# Mutational analysis of a nanobody designed against RusA

The target is the Holliday junction resolvase RusA from Carboxydocella.

Target sequence: MSCGKEVFEFVVPGRPVPAVRMTQRGKFVKERAQQYLAYKEAVAWYAVRAGVRRINGPVAVEIIIHLADKKAGDWDNYGKAITDALNKVAYKDDRQIVDGRVIKRLCDKGEERAEVRIWKVEEVEQCG

Starting nanobody, numbered sequentially rather than by an antibody scheme: EVQLVESGGGLVQAGGSLRLSCVASGITVRTSSLAWYRQPPGNERDWVATIFKHGILIADSVKGRFTVSRDNAKNTLYLQMNSLEPEDTATYYCWDLDSRIWGQGTLVTVSS

The two are predicted to dock like this:
């Protein structure tokens, strides 16, 4: 295949953690903030381990969030945790993301994870 | 220049414990993402554990038996290995995520 776009794919095992605000109440939400920061570290680790490289220009991302909880939290906060974690890993800044998709799905306990796909958006396809 | 030096390996009986050290220079262990890998004889390197500023990941095969920690004042990463089994026999390496630098390794042999 002489013309294909490079797609980075990886899985973050374990229960996804949604983004949290670390504002003036950092003392009372310290445990959740630490869980969030640790989750972002794990996301970056699995991305690097899977060979994710920084993309220049516009980026598309697709994230599938698998939770065993029937009362799943806000889908966008789960996506934000992952896209924030990928700053300086998959892209310089998440403002490069021009096409984003986040899907929540139910799964069995023990199968919780996030599946991530990232690729460069081409303005004009150059396949000859 | 990043340099990682492992030590603490040796011969230990099954069921025993051992603590490995990885002394770092050129990076600050407190804020770095550092991993332990091991290479059993005749096999490829397997991931063991990773420590970050805020979190720790441990491979399922050693969860409950191995722990990772650091001493920031000594700029040193540790791997505490308990309940050792013969299959834990390997050369153990530390690895820095940002620089992609490996240490030279320390040999652990677990006899039955």
């Amino acid at each position: 295949m002489s013309c294909g776009k490079e797609v980075f794919e990886f899985v973050v095992p374990g229960r996804p953690v949604p983004a949290v605000r670390m504002t003036q109440r950092g003392k009372f939400v310290k445990e959740r903030a630490q869980q969030y920061l640790a989750y972002k570290e794990a996301v970056a680790w699995y991305a690097v381990r899977a060979g994710v490289r920084r993309i220049n220009g516009p980026v598309a991302v697709e994230i599938i969030i698998h939770l065993a909880d029937k009362k799943a939290g806000d889908w966008d906060n789960y996506g934000k945790a992952i896209t924030d974690a990928l700053n300086k890993v998959a892209y310089k800044d998440d403002r490069q993301i021009v096409d984003g998709r986040v899907i929540k799905r139910l799964c069995d306990k023990g199968e919780e994870r996030a599946e991530v796909r990232i690729w460069k958006v081409e303005e004009v396809e150059q396949c000859g | 220049e990043v340099q990682l030096v492992e030590s603490g390996g040796g011969l230990v009986q099954a069921g025993g414990s051992l603590r490995l050290s990885c002394v770092a220079s050129g990076i600050t262990v407190r804020t770095s993402s550092l991993a332990w890998y091991r290479q059993p004889p005749g096999n490829e390197r397997d991931w063991v554990a990773t420590i970050f500023k805020h979190g720790i990941l441990i491979a399922d095969s050693v969860k409950g038996r191995f722990t990772v920690s650091r001493d920031n004042a000594k700029n040193t990463l540790y791997l505490q290995m308990n309940s050792l089994e013969p299959e834990d026999t390997a050369t153990y390496y530390c690895w820095d995520l940002d620089s992609r630098i490996w240490g030279q390794g320390t040999l652990v042999t677990v006899s039955s």

Every structure and binding outcome described here comes from computation, not from experiment.

## Step 1: Gly55Leu

The starting design is the first template, the best design so far against which a variant is judged. Its Gly55, in CDR2, makes only a backbone hydrogen bond to the target's Glu41. Mutation to leucine produces tighter predicted binding.

Leu55 keeps that bond and packs against target Ala38, Glu41 and Ala42, although binder Leu57 loses Ala42 and Tyr46. The small alanines probably leave room on the helix for a hydrophobic side chain. This variant becomes the template.

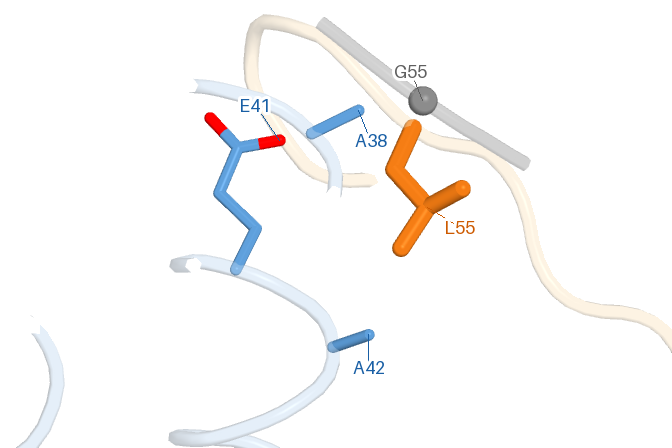
Gly55Leu beside target Ala38, Glu41 and Ala42, with the old residue gray, the new one orange and the target's residues blue. Dashes in these pictures mark polar contacts in a single prediction; only those that persist from model to model count as bonds in the text.

## Step 2: Ala35Tyr/Lys53Glu

Binder Ala35, in CDR1, rests against the target's Trp45, while Lys53, in CDR2, only grazes Glu41. Predicted affinity decreases sharply after the two mutations.

No reliable binding arrangement emerges. Added bulk beside Trp45 and an acid near Glu41 are both possible causes, but the pair cannot separate them.

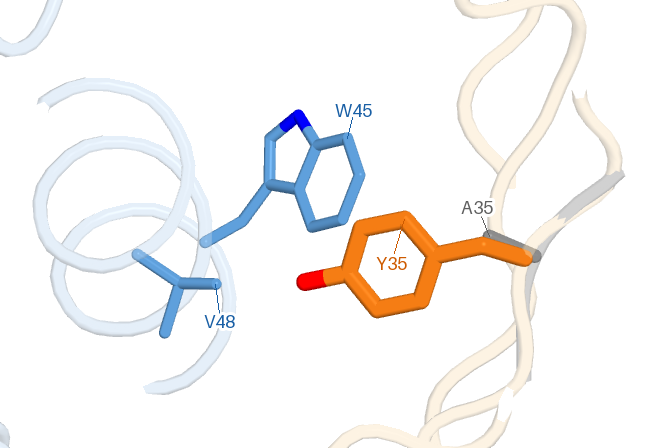
Ala35Tyr, superposed on the template's pose, with target Trp45 and Val48.

## Step 3: Leu57Phe/Arg100Gln

Binder Leu57 lies against target Trp45, and Arg100, in CDR3, brushes Val48 and Val52. Compared with the template, the double mutant is predicted to bind much more loosely.

Phe57 reaches target Ala42 as well as Trp45, while Gln100 finds no stable partner. Despite some new contacts elsewhere, binder Ala35 and Tyr37 lose Trp45, and His54 loses Leu37. The nanobody may sit differently on the helix, through either mutation.

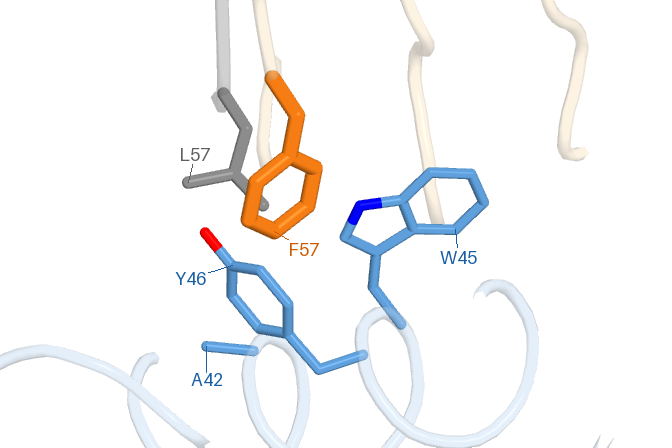
Leu57Phe with target Ala42, Trp45 and Tyr46.

## Step 4: Lys53Asp/His54Tyr

Next to the peripheral Lys53, binder His54 packs against target Leu37, Ala38 and Glu41, and hydrogen-bonds to Glu41 through both backbone and side chain. With both positions mutated, modelled affinity falls steeply.

The variant cannot be placed with confidence. Tyrosine may be unable to reproduce the histidine's side-chain bond, though the aspartate could also contribute.

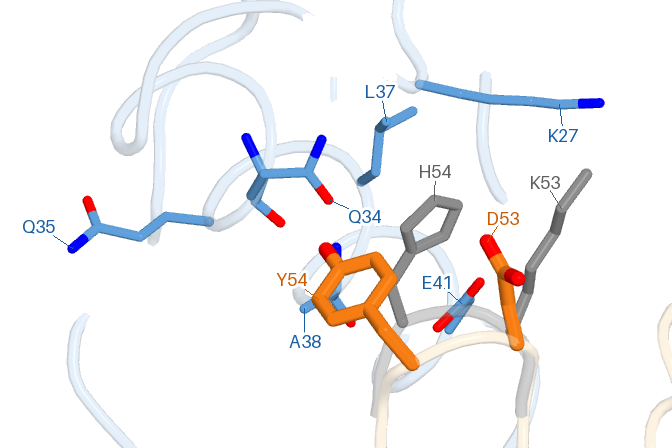
Lys53Asp/His54Tyr, superposed on the template's pose, with target residues including Leu37, Ala38 and Glu41.

## Step 5: Phe52Gly/Leu55Gly

Binder Phe52 covers target Glu41 and Trp45, and Leu55 covers Ala38, Glu41 and Ala42. Against the template, the pair of glycines is predicted to be far worse.

No dependable complex is obtained. The mutations undo the first step and remove a second side chain, and two glycines may also leave CDR2 too flexible.

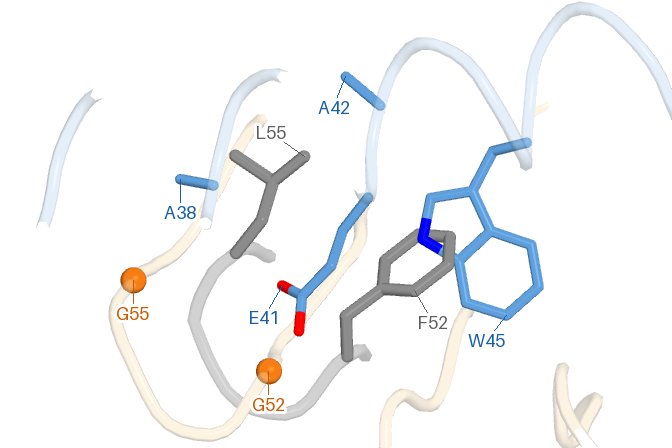
Phe52Gly/Leu55Gly with target Ala38, Glu41, Ala42 and Trp45.

## Step 6: Phe52Ser/Lys53Glu

The binder's Phe52, against target Glu41 and Trp45, is now mutated together with Lys53, which scarcely meets Glu41. Predicted engagement of the target improves.

Ser52 gives up Trp45 but hydrogen-bonds to Glu41, and binder Leu57 regains Tyr46. A hydroxyl plausibly suits the carboxylate better than a phenyl ring does. Glu53 brings a like charge close to Glu41, so it may be merely tolerated, although neither mutation is tested alone. Both enter the template.

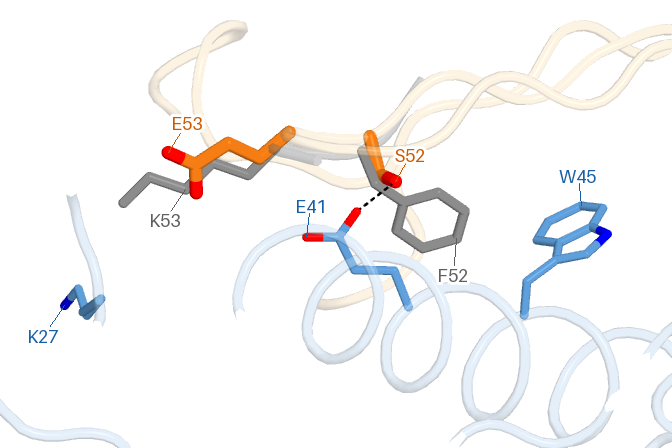
Phe52Ser/Lys53Glu with target Lys27, Glu41 and Trp45.

## Step 7: Ala35Tyr

Binder Ala35, still against target Trp45, is this time mutated alone. The result is much weaker predicted binding.

With no trustworthy structure, the cause is uncertain. In this template, the surrounding side chains may not accommodate a large ring beside Trp45.

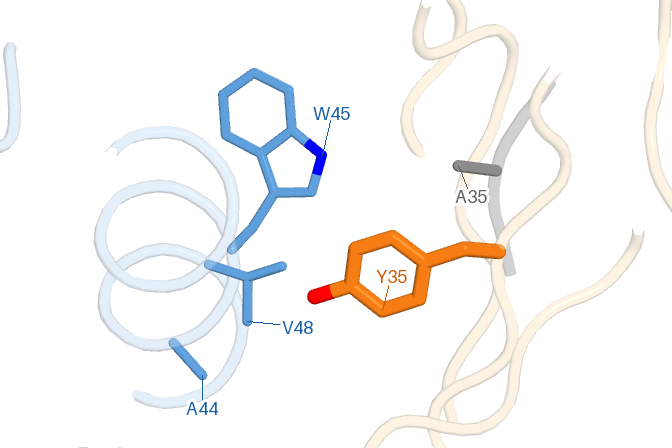
Ala35Tyr with target Ala44, Trp45 and Val48.

## Step 8: Thr50Met/His54Tyr

Binder Thr50, in CDR2, touches target Trp45, while His54 contacts Leu37 and Ala38 and bonds twice to Glu41. Following these mutations, computed affinity decreases.

Met50 still meets Trp45. Tyr54 keeps the histidine's packing and adds target Gln34, but retains only the backbone bond to Glu41. The wider contact seems not to repay the lost side-chain bond, although methionine may share the responsibility.

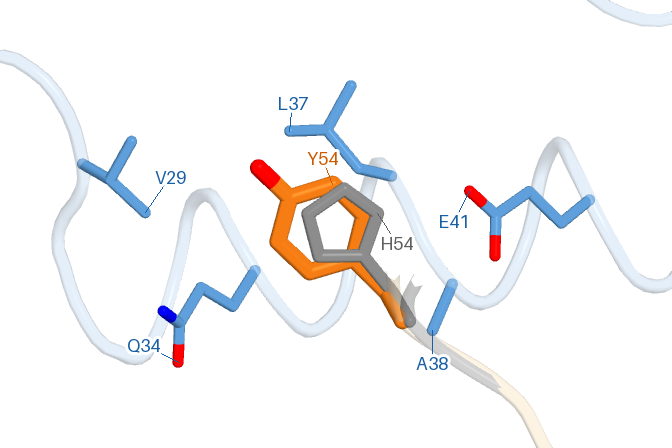
His54Tyr with target Val29, Gln34, Leu37, Ala38 and Glu41.

## Step 9: Ala35Tyr/Leu57Phe

Binder Ala35 and Leu57 both touch target Trp45, and Leu57 also meets Tyr46. Relative to the template, making both aromatic produces tighter predicted binding.

Tyr35 packs against target Trp45 and Val48, and Phe57 against Ala42 and Trp45. Binder Thr50 gains a hydrogen bond to Trp45, Leu97 reaches Val89, and Arg100 approaches Arg54. In exchange, binder Tyr37 and Trp95 leave Trp45, and Leu55 loses its backbone bond.

Tyr35 alone was strongly unfavorable in the same template, so its effect depends on Phe57. The two rings may together allow a different seating around the tryptophan. Both are carried forward.

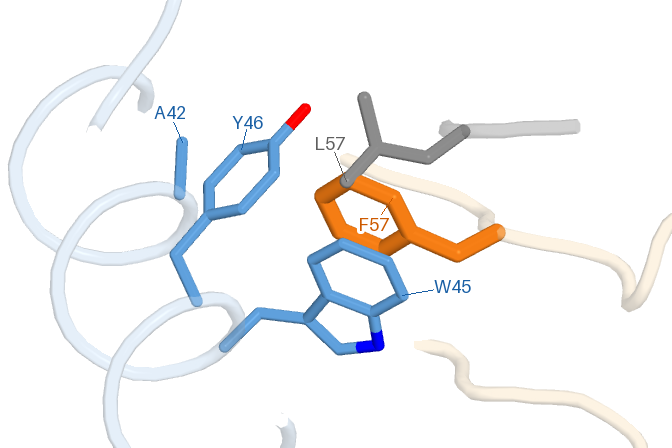
Leu57Phe with target Ala42, Trp45 and Tyr46.

## Step 10: Thr50Ile

Binder Thr50 now both packs against and hydrogen-bonds to target Trp45. When it becomes isoleucine, predicted affinity falls markedly.

No convincing pose remains. Isoleucine keeps threonine's branching but is larger and has no hydroxyl, suggesting that the site prefers a small hydrogen-bonding group.

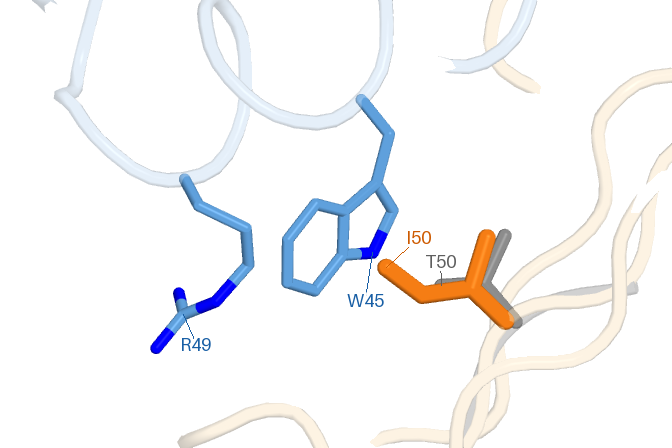
Thr50Ile, superposed on the template's pose, with target Trp45 and Arg49.

## Step 11: Phe57Tyr

Binder Phe57 sits against target Ala42 and Trp45. Measured against the template in computation, the tyrosine variant is far worse.

Its placement is unreliable. Only a hydroxyl has been added, which may lack either room or a polar partner on this hydrophobic patch.

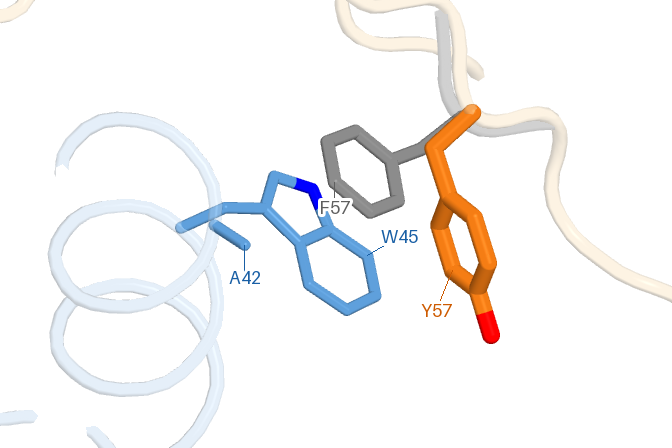
Phe57Tyr, superposed on the template's pose, with target Ala42 and Trp45.

## Step 12: Glu53His/Trp95Gln

Binder Glu53 lies near the like-charged target Glu41, and Trp95, in CDR3, packs against Val48. The two mutations greatly reduce predicted engagement.

No well-defined complex results. Any relief of repulsion may be outweighed by losing the large hydrophobic ring at 95, but the individual effects are unresolved.

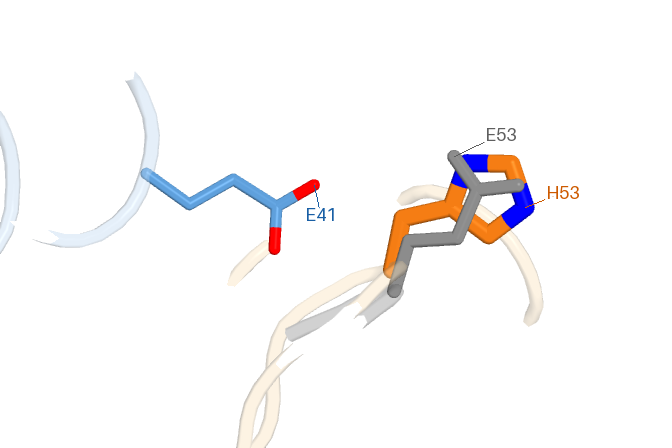
Glu53His with target Glu41.

## Step 13: Leu55Arg

Binder Leu55 spans target Ala38, Glu41 and Ala42. Arginine in its place produces much weaker modelled binding.

The variant has no credible pose. Although arginine could in principle pair with Glu41, a long charged side chain is probably a poor cover for the two alanines.

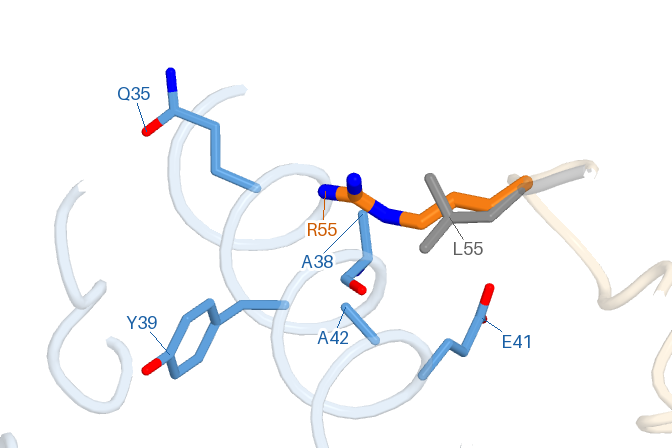
Leu55Arg, superposed on the template's pose, with target residues including Ala38, Glu41 and Ala42.

## Step 14: Glu53Met/Arg100Tyr

Binder Glu53 neighbors target Glu41. Binder Arg100 packs against target Arg54, despite their like charges, and hydrogen-bonds to the backbone of Lys88 and Val89. After both mutations, predicted affinity is roughly maintained.

Met53 hardly contacts Glu41, and Tyr100 keeps Arg54 and the Val89 bond but loses the Lys88 bond. Binder His54 and Asp98 gain bonds to Gln34 and Arg54 respectively, while Phe57 loses Ala42. Gains, including removal of two like-charge pairs, may offset the losses. The template is retained.

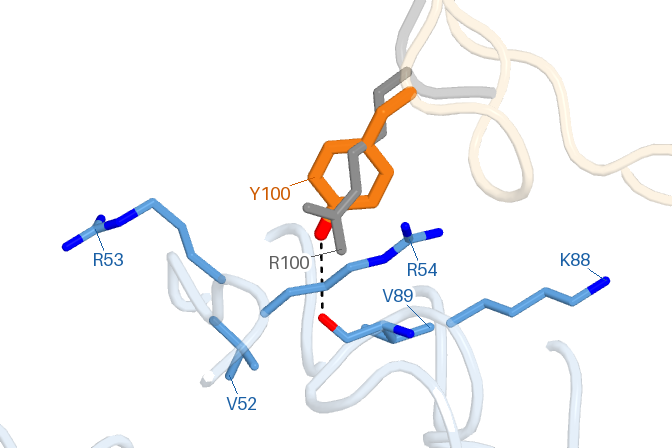
Arg100Tyr with target residues including Arg54, Lys88 and Val89.

## Step 15: Tyr35Asp/His54Phe

Binder Tyr35 covers target Trp45 and Val48, while His54 meets Leu37 and Ala38 and anchors Glu41. This pair of mutations gives far looser predicted binding than the template.

Asp35 forms a salt bridge with target Arg49, to which binder Tyr37 also hydrogen-bonds, but the packing at position 35 is gone. Phe54 adds Gln34 and loses the side-chain bond to Glu41. Binder Phe57 and Trp95 also lose Ala42 and Val48 respectively. The new polar contacts apparently cannot cover these combined losses.

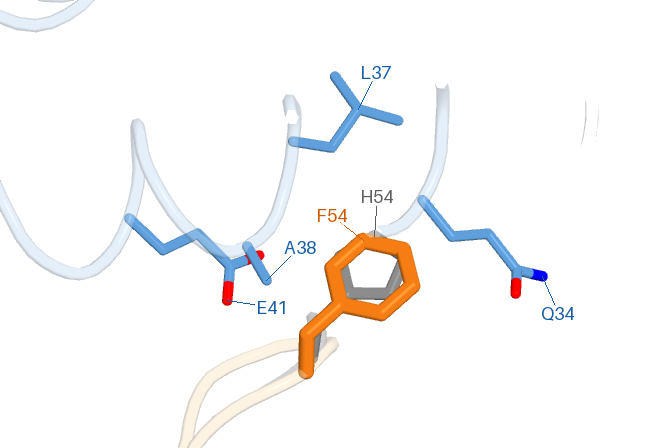
His54Phe with target Gln34, Leu37, Ala38 and Glu41.

## Step 16: Leu55Ile/Arg100Lys

Binder Leu55 rests on target Ala38, Glu41 and Ala42, and Arg100 engages Arg54, Lys88 and Val89. With these two conservative mutations, computed affinity drops steeply.

No confident arrangement is found. Isoleucine branches closer to the backbone than leucine, and lysine cannot bridge backbone groups as readily as arginine; either difference could matter.

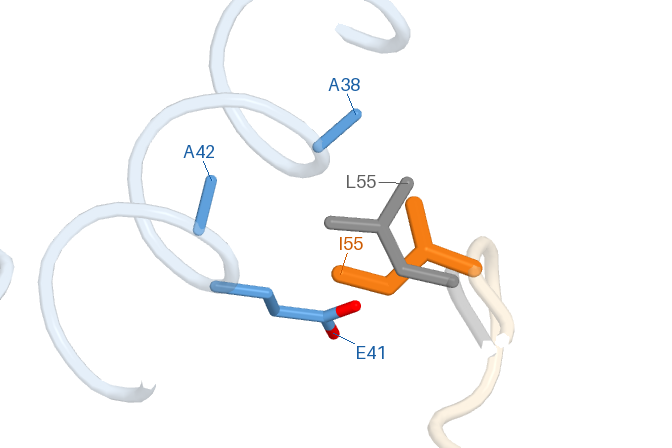
Leu55Ile with target Ala38, Glu41 and Ala42.

## Step 17: Asp98Glu

Binder Asp98, in CDR3, makes only marginal contact with target Lys88. The glutamate variant is predicted to be about equivalent to the template.

Glu98 packs against Lys88, forms a salt bridge with it and makes a backbone hydrogen bond to target Arg54, while binder Leu97 gains Val48. These added contacts do not explain the unchanged outcome, though exposed salt bridges often contribute little. The mutation is not carried forward.

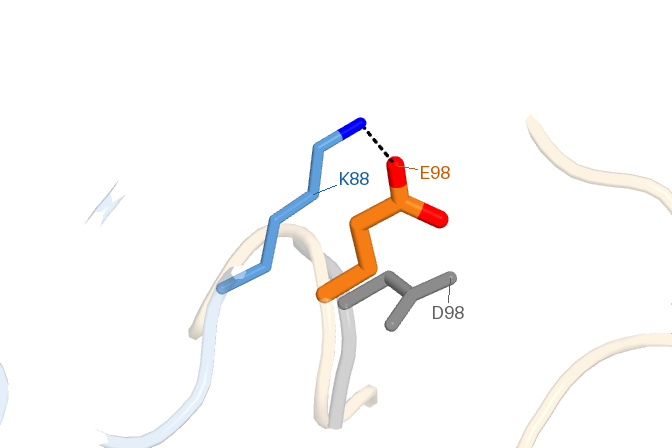
Asp98Glu with target Lys88.

## Step 18: Leu55Pro

Binder Leu55, against target Ala38, Glu41 and Ala42, is mutated to proline. Predicted engagement is greatly reduced relative to the template.

The complex cannot be modelled reliably. Proline lacks leucine's reach and constrains the backbone, so it may both uncover the alanines and distort CDR2.

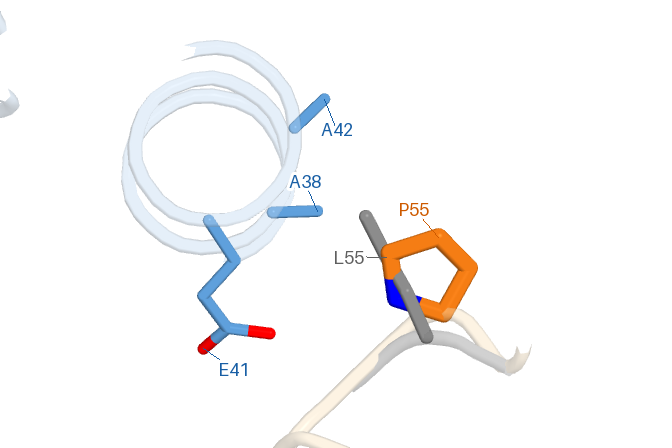
Leu55Pro, superposed on the template's pose, with target Ala38, Glu41 and Ala42.

## The resulting design and the preferences of RusA

The best design is the template established in step 9, which carries Ala35Tyr/Phe52Ser/Lys53Glu/Gly55Leu/Leu57Phe. Its interface is modelled with confidence, and it is predicted to bind far better than the starting nanobody.

Final sequence: EVQLVESGGGLVQAGGSLRLSCVASGITVRTSSLYWYRQPPGNERDWVATISEHLIFIADSVKGRFTVSRDNAKNTLYLQMNSLEPEDTATYYCWDLDSRIWGQGTLVTVSS

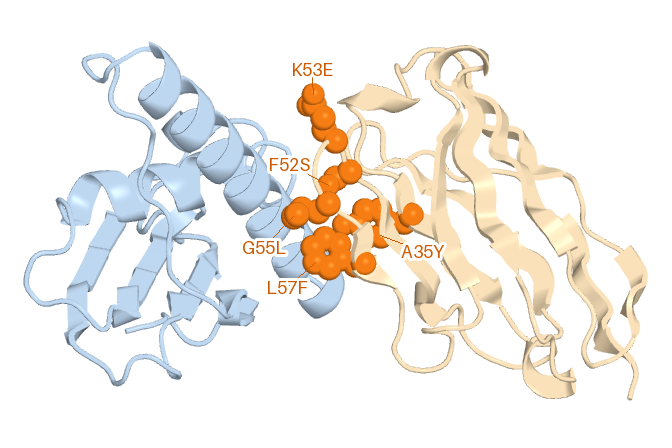
The whole final complex, with the target pale blue, the binder pale orange and side chains that differ from the start shown as orange spheres.

The predictions favor a binder that covers the target's helical face from Leu37 to Arg49, centered on Trp45 and Glu41. Around Trp45, they favor binder Tyr35 and Phe57 as a pair, with the small, hydrogen-bonding Thr50 and the unvaried framework Trp47. Around Glu41, they favor side-chain hydrogen bonds from binder Ser52 and His54, although neither is varied alone. Leucine at binder position 55, over target Ala38 and Ala42, is the only mutation that improves the prediction by itself.

In CDR3, the hydrophobic Trp95 and Leu97 cover target Val48 and Val89, and Arg100 bonds to the backbone of the target loop at Lys88 and Val89. Binder positions 53, 98 and 100 allow some variation, but neither removing like-charge pairs nor adding a salt bridge there brings a clear predicted gain.

The predictions disfavor arginine or proline at binder position 55, isoleucine at 50, tyrosine at 57, and Tyr35 without Phe57. Every variant that replaces His54 with tyrosine or phenylalanine also fares worse, though always alongside another mutation. On this surface, they favor close hydrophobic fit and preserved hydrogen bonds to Glu41 and Trp45 over additional charge pairing.